# Reading the Binder Interface on FlbT

How can a small helical protein complement a surface where greasy side chains lie among charged ones? Covering hydrocarbon releases ordered water, but burying a charge costs energy unless it finds a partner. This is the problem posed by our target, the flagellar biosynthesis repressor FlbT from Alphaproteobacteria.

Target sequence: MPLKLQIKKGQKIIINGAVLENITAHNVSLLVMNEAAILRDSDILTPEEAVTPASRVYYALQCLYLFPSQHDHHLPHLNDFLESYQRAAPSALPVTSDIRQMVDEGQLYQALKRGRDLILHEKKVLDHVHERLGEELRRTAPGGESEGGGGVGPDPSGAADEGRGGNG

Starting minibinder, 67 residues in three helices: SLEERRRRIERTLRRLRRRLREAREAGDAAEAASFQGFVEFFLRWRKMNRPYSGNSDELQERYRAAA

Predicted complex (target, then binder):
């Protein structure tokens, strides 16, 4: 069954490792008549963006999916990143186990989609840490000046390091 | 920036280590285990808080060339 692929003006896609860009002034629709490894602009993680433990897992999955001829190069990196993540955050075991199984079964696109869930898990861990530290600041108030009120995550420049919704 | 994120990680680690010490002094094993886990997570993240540079990964080269 052909895949219908819509590319908005100015968007990039990756198809079988090649980067394509819609340089027209219009959204275009294409039919992909054969099987291909496709990754849309919104799903592409750049190397510069792969700077957190979970995002490095996603980046390695992206490479496995897009470059099957390089499987033996990327797989050890993915395994290392997955093991490191679950050791640091054992609550991620359901997600990291799923990714591992999907990769072992050759379901690389599904593994990549599950990799987005690992990024969400990382955000939740960070939010939780900032909430716990913000709660401490409220309770122990010796360093809790006017900026110590109930936030999650610290404010960047205003004063003491209180929690206030965090790193995105 | 990466520097700002590094400073944030370092500040967070100092606060987490303080909470871990306090939990241990209070004999609160559950609280200590919780903060130990957070410390371990941020230590691993600090190691990864460097530019993704020097990597010869093909995607990196192709995407950079297309930009």
């Amino acid at each position: 069954m052909p895949l219908k692929l819509q590319i908005k003006k100015g968007q990039k896609i990756i198809i079988n490792g090649a980067v394509l860009e819609n340089i027209t002034a219009h959204n275009v629709s294409l039919l992909v008549m054969n099987e291909a490894a496709i990754l849309r602009d919104s799903d592409i993680l750049t190397p510069e963006e792969a700077v957190t433990p979970a995002s490095r897992v996603y980046y390695a999955l992206q490479c496995l999916y897009l470059f099957p001829s390089q499987h033996d190069h990327h797989l050890p990196h993915l395994n290392d990143f997955l093991e490191s993540y679950q050791r640091a955050a054992p609550s991620a075991l359901p997600v990291t186990s799923d990714i591992r199984q999907m990769v072992d079964e050759g379901q690389l696109y599904q593994a990549l989609k599950r990799g987005r869930d690992l990024i969400l898990h990382e955000k939740k861990v960070l939010d939780h840490v900032h909430e716990r530290l913000g709660e401490e600041l409220r309770r122990t108030a010796p360093g809790g000046e006017s900026e110590g009120g109930g936030g999650v995550g610290p404010d960047p420049s205003g004063a003491a390091d209180e929690g206030r919704g965090g790193n995105g | 920036s990466l520097e700002e994120r590094r400073r944030r990680i370092e500040r967070t680690l100092r606060r987490l280590r303080r909470r871990l010490r306090e939990a241990r002094e209070a004999g609160d094993a559950a609280e200590a285990a919780s903060f130990q886990g957070f410390v371990e997570f941020f230590l691993r993240w600090r190691k990864m808080n460097r530019p993704y540079s020097g990597n010869s990964d093909e995607l990196q080269e192709r995407y950079r060339a297309a930009a």

Every structure here is predicted, and every effect comes from a computed assessment of the interface rather than a measurement. Each mutant is made from, and compared with, the baseline, meaning the best design so far.

## 1. F41S

Binder Phe41, in helix 2, rests against target Tyr85, Ala88, Ala89 and Val125. What happens with serine there?

Prediction: The mutant is expected to be a far weaker binder, and cannot be placed reliably on the target. Serine is probably too small and polar for this hydrophobic patch.

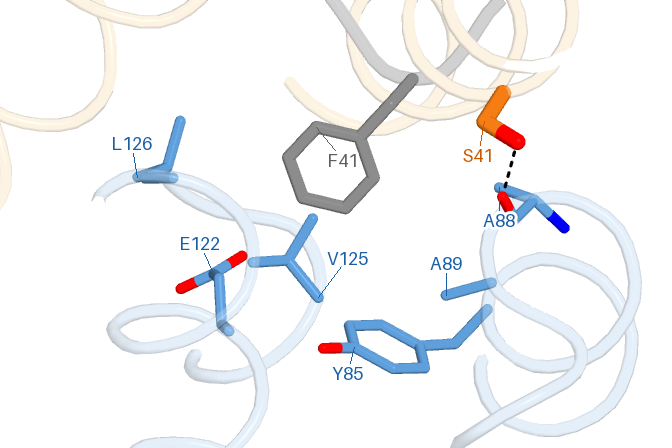
F41S near target Tyr85 and Val125, with the old side chain gray, the new one orange and target residues blue. Dashes in these pictures mark polar contacts in a single prediction; the text goes by what most predictions agree on, which may be fewer bonds.

## 2. R50K

In the binder's loop, Arg50 hydrogen-bonds through its backbone to target Arg56. How does lysine compare?

Prediction: The mutation is predicted to be neutral. The binder shifts but keeps the bond, which needs no particular side chain.

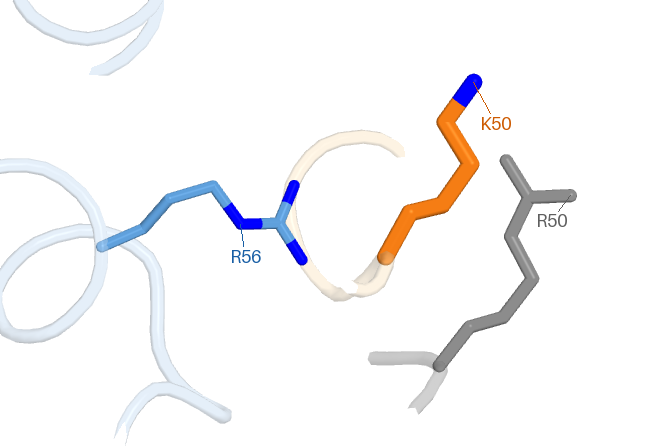
R50K beside target Arg56.

## 3. R18K

Binder Arg18, in helix 1, forms a salt bridge with target Glu136. What does the shorter lysine do?

Prediction: Predicted binding is about the same. Lys18 has no lasting partner, and binder Tyr52 leaves target Arg56, so the bridge seems to contribute little.

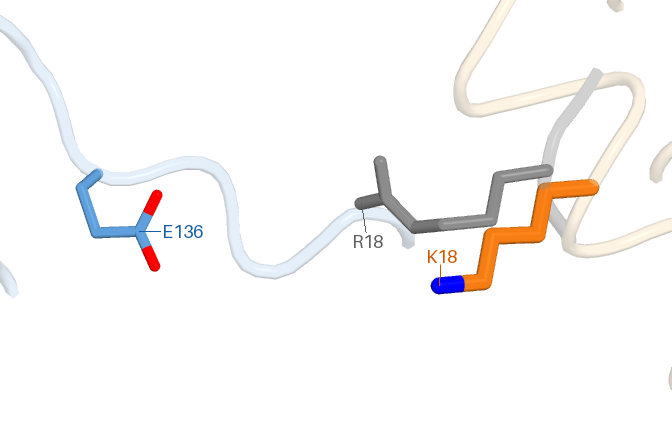
R18K near target Glu136.

## 4. R15L

Binder Arg15 lies against target Leu133 and hydrogen-bonds to its backbone. What if it becomes leucine?

Prediction: The swap is predicted to be harmless. In a shifted pose, Leu15 touches target Leu133, Glu136 and Leu137, while binder Tyr52 leaves target Arg56. Added packing may offset the lost bond.

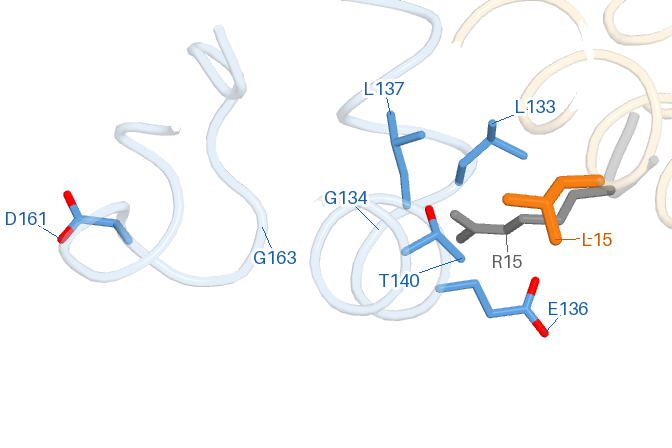
R15L with target Leu133, Glu136 and Leu137.

## 5. Y63L

Binder Tyr63, in helix 3, contacts target Ile44 and Thr46. How does leucine fare here?

Prediction: The mutation is computed to be favorable and joins the baseline. Leu63 nestles among target Ile44, Tyr59, Gln62 and Phe67. The binder shifts, its Asn55 hydrogen-bonding to target Tyr59 and its Arg64 reaching target Pro47. A smaller, wholly nonpolar side chain may let the helix seat better.

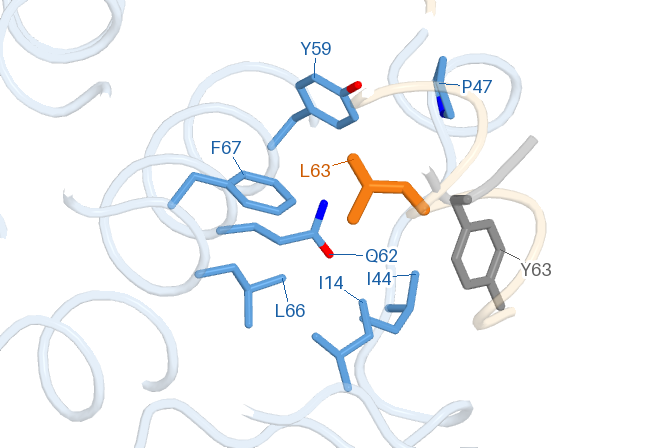
Y63L among target Ile44, Tyr59, Gln62 and Phe67.

## 6. L16Y

Binder Leu16, in helix 1, meets target Val129 and Leu133. What follows from putting tyrosine there?

Prediction: Predicted binding is far weaker, and no dependable arrangement of the complex emerges. The bulky ring and its hydroxyl probably do not fit this nonpolar contact.

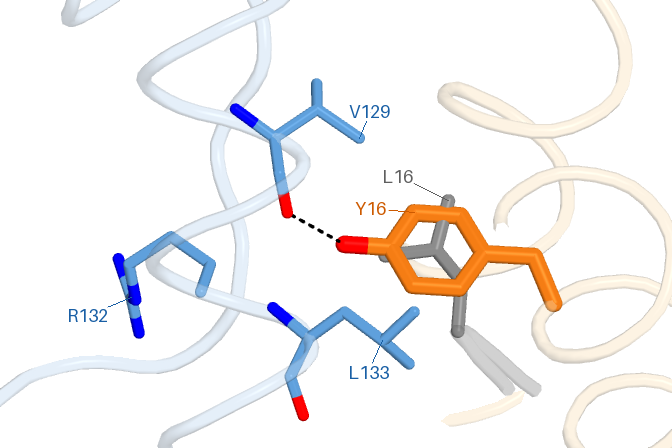
L16Y near target Val129, Arg132 and Leu133.

## 7. S34E and R44L

In helix 2, binder Ser34 grazes target Arg132, while binder Arg44 lies against target Arg87 and Ala88. What do glutamate and leucine do together?

Prediction: The pair is predicted to be beneficial, and both are carried forward. Glu34 forms a salt bridge with target Arg132 and a hydrogen bond with His128; Leu44 contacts target Pro53 and Ser84. Pairing with one target arginine and removing a positive charge beside another could each help, but neither mutation is tested alone.

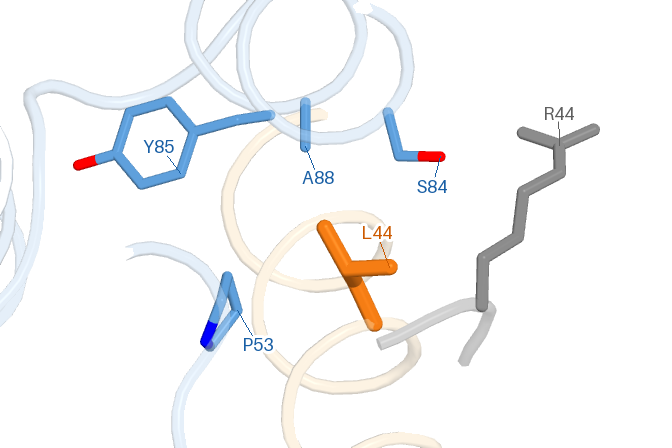
R44L near target Pro53 and Ser84, with the old binder laid onto the new pose.

## 8. F41I and P51D

Binder Phe41 now spans target Pro53, Tyr85, Ala88, Ala89, Glu122, Val125 and Leu126. Binder Pro51 skims the target around Pro47 and Arg56. What of isoleucine and aspartate, respectively?

Prediction: Together they are predicted to be neutral. The pose shifts, Ile41 keeps the target alanines, and Asp51 has no stable contact. Position 41 apparently needs hydrophobic bulk more than a ring.

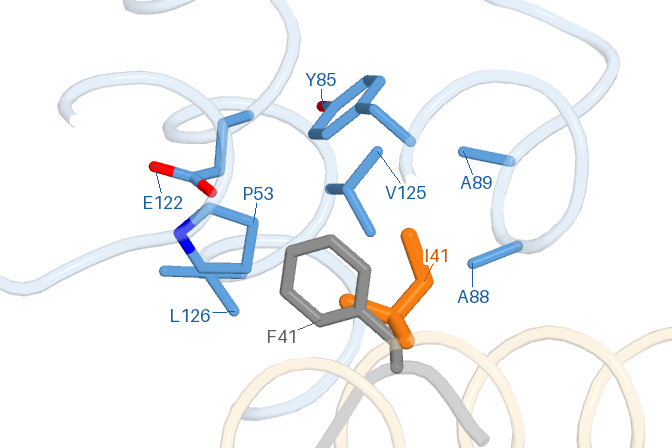
F41I near target Tyr85, Ala88 and Ala89.

## 9. L59E

Binder Leu59, in helix 3, touches target Phe67 and Gln70. How does a charged glutamate compare?

Prediction: This mutant is expected to be a stronger binder and becomes the baseline. Glu59 still touches target Phe67 and adds a hydrogen bond to His74. Its methylenes likely preserve packing while its carboxylate serves the polar neighbor.

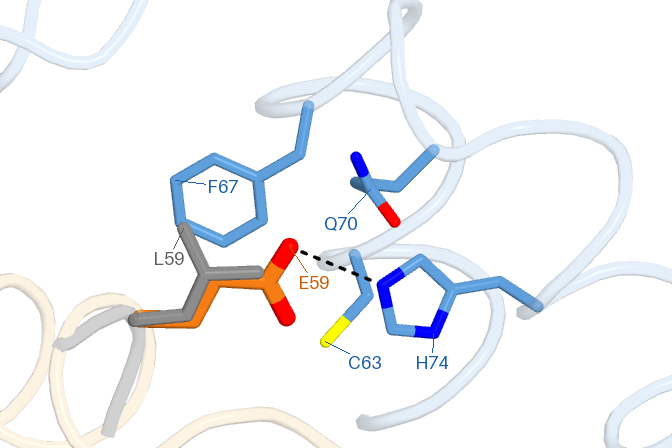
L59E with target Phe67, Gln70 and His74.

## 10. R15S and E59S

Binder Arg15 hydrogen-bonds to the backbone of target Leu133, and binder Glu59 to target His74. What if both become serine?

Prediction: The combination is predicted to be deleterious. The serines still touch target Leu133 and Phe67, respectively, but both hydrogen bonds vanish. Since R15L is tolerated, position 59 is the likelier cause, though the effects are not separated.

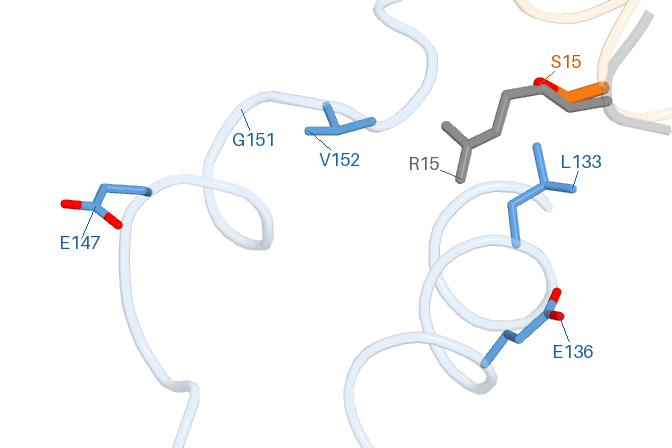
R15S near target Leu133 and Glu136.

## 11. Y52M

Binder Tyr52, in the loop, contacts target Arg56, Tyr59 and Phe81, and shares a backbone hydrogen bond with Pro47. What does methionine change?

Prediction: Predicted binding holds steady. Met52 keeps all these contacts, suggesting that a flexible nonpolar chain can stand in for the ring.

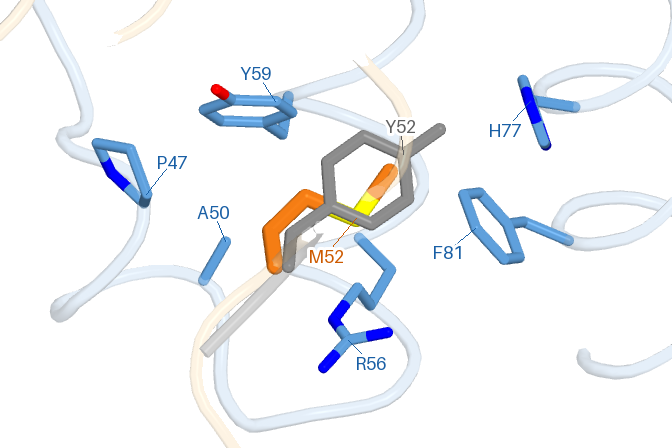
Y52M among target Pro47, Arg56, Tyr59 and Phe81.

## 12. E59P

Binder Glu59 engages target Phe67 and His74. How does proline fare in its place?

Prediction: The mutation is computed to be unfavorable. Pro59 retains target Phe67 but cannot bond to His74, and binder Asn55 loses target Tyr59. Those losses plausibly explain the result, and proline may also strain the helix.

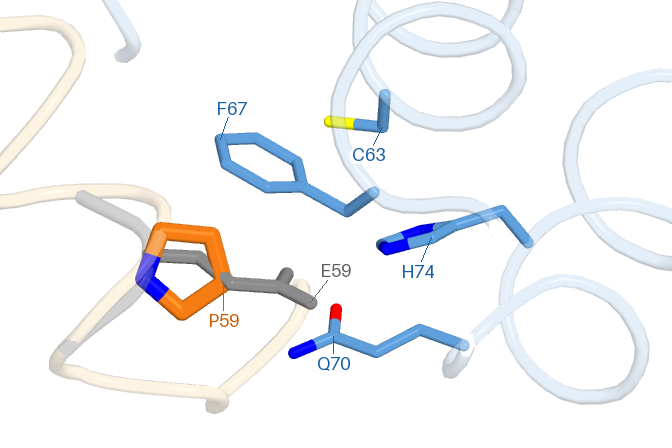
E59P with target Phe67 and His74.

## 13. R62K

Binder Arg62, in helix 3, rests on target Gly17 and hydrogen-bonds to its backbone. What happens with lysine?

Prediction: The exchange is predicted to be harmless. Lys62 keeps that bond, so either donor seems adequate, although binder Arg15 loses its bond to target Leu133.

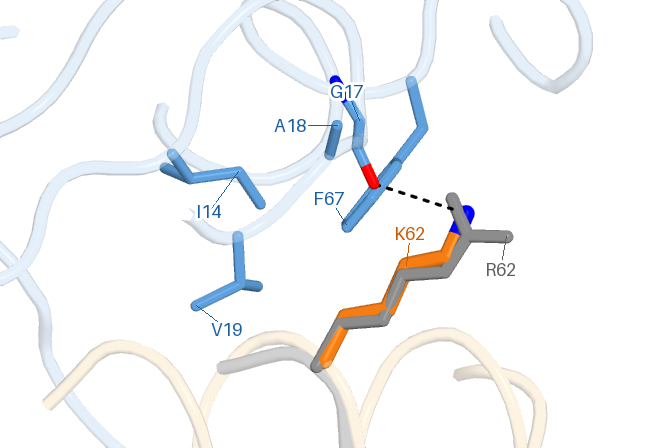
R62K beside target Gly17.

## 14. R5K and R50K

Binder Arg5 brushes target Val51, while binder Arg50 bonds through its backbone to the like-charged target Arg56. What if both become lysine?

Prediction: Predicted binding is essentially unchanged. Lys5 only grazes the target's glycine-rich tail, and Lys50 keeps the backbone bond. Neither arginine appears essential.

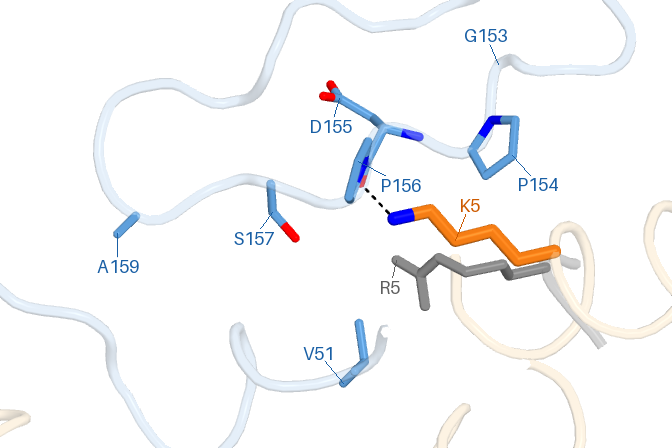
R5K with target Val51, Gly153 and Pro156.

## 15. R18K

In the present baseline, binder Arg18 has no lasting target partner. How does lysine behave in this setting?

Prediction: It is predicted to be neutral. Lys18 is equally unengaged, so there is probably little to lose.

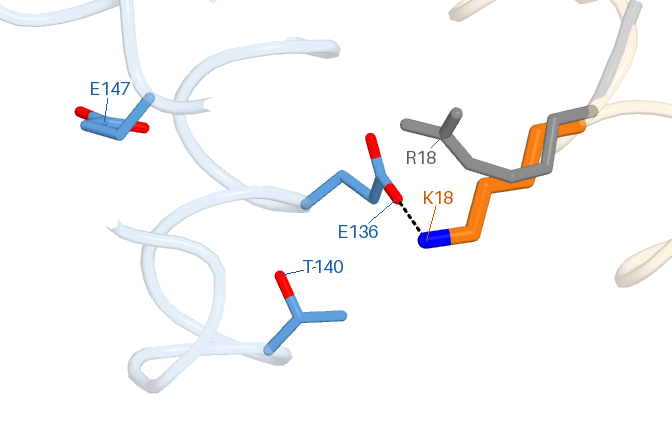
R18K near target Glu136 and Thr140.

## 16. F41Y

Binder Phe41 covers the target patch around Tyr85 and Val125, bordering Glu122. What does adding a hydroxyl do?

Prediction: The mutant is expected to bind about as well. Tyr41 hydrogen-bonds to target Glu122 and keeps Pro53, but gives up the remaining packing. Gain and loss may cancel.

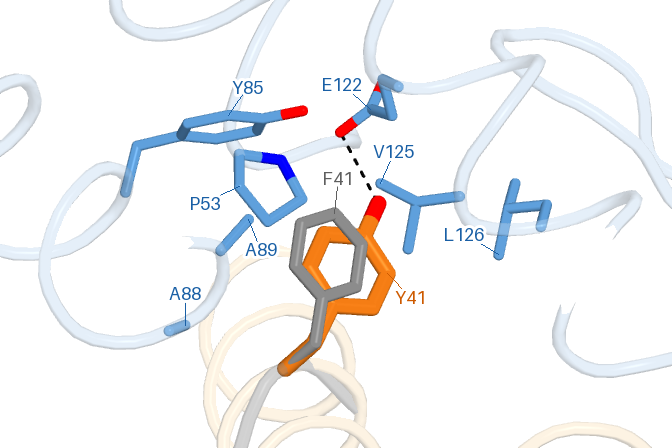
F41Y with target Pro53, Tyr85 and Glu122.

## 17. R8M

Binder Arg8, in helix 1, makes no persistent target contact. What comes of an uncharged methionine?

Prediction: The mutation is predicted to be neutral. Met8 finds no partner either, presumably because it lies outside the interface.

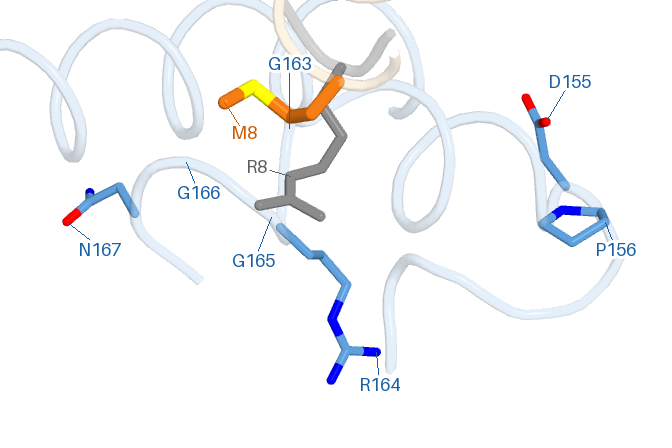
R8M with target Asp155, Pro156 and Arg164.

## 18. E31D and F38Y

In helix 2, binder Glu31 pairs with target Arg132, and binder Phe38 contacts target His128, Val129 and Arg132. How do aspartate and tyrosine compare?

Prediction: Together they are predicted to be harmless. Asp31 keeps the salt bridge, and Tyr38 keeps target His128 and Val129. Conserving the charge and the ring seems sufficient.

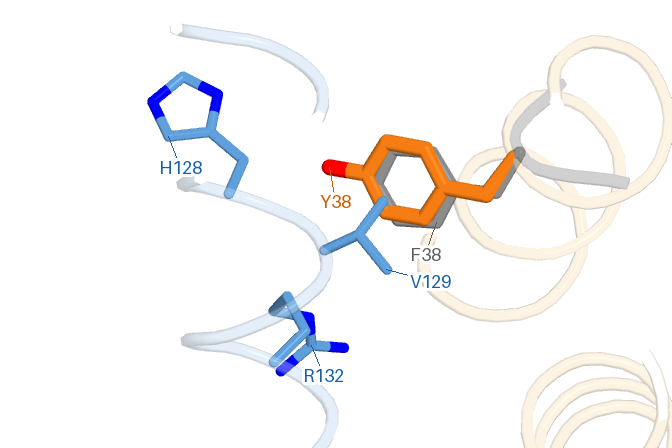
F38Y beside target His128, Val129 and Arg132.

## 19. E34R

Binder Glu34 interacts with target His128 and Arg132. What does reversing its charge do?

Prediction: Predicted binding stays about level. Arg34 loses both interactions and sits near the positive target Arg132, so these contacts do not explain the outcome. This hints, without proof, that R44L matters more in mutant 7.

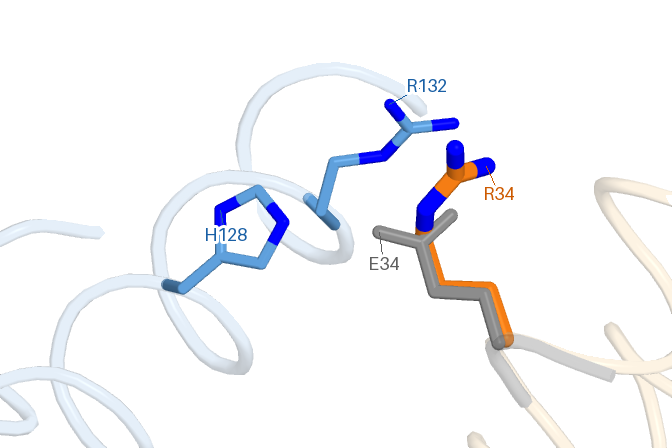
E34R near target His128 and Arg132.

## What FlbT wants from a binder

The best design is mutant 9, carrying S34E, R44L, L59E and Y63L. It is expected to be a far stronger binder than the start, and its interface is modelled with confidence.

Final sequence: SLEERRRRIERTLRRLRRRLREAREAGDAAEAAEFQGFVEFFLLWRKMNRPYSGNSDEEQERLRAAA

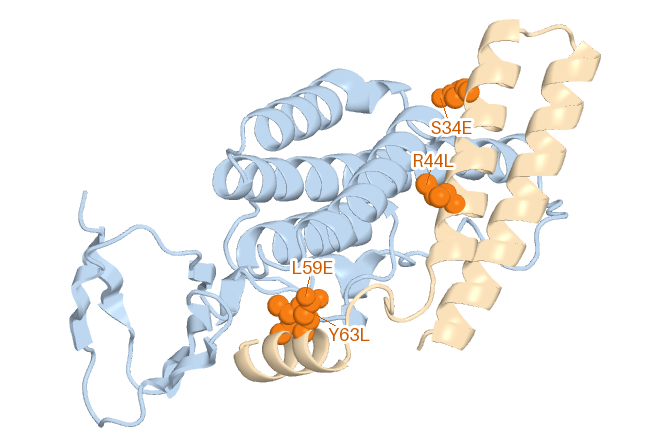
The final complex, with the target pale blue, the binder pale orange and side chains that differ from the start as orange spheres.

The predictions favor hydrophobic side chains sized to their sites: binder Leu16 against target Val129 and Leu133, a substantial residue at binder position 41, and binder Leu63 beside target Ile44 and Phe67. Binder Phe38, Phe42, Trp45 and Met48 extend this face, though only position 38 is varied.

They also favor glutamate at binder position 59, reaching target His74, and binder Leu44 together with Glu34, whose negative charge appears dispensable. Binder positions 5, 8, 18, 50, 52 and 62 tolerate the replacements tried.

The predictions argue against tyrosine at binder position 16, a small polar residue at 41, proline at 59, and serines at 15 and 59 together.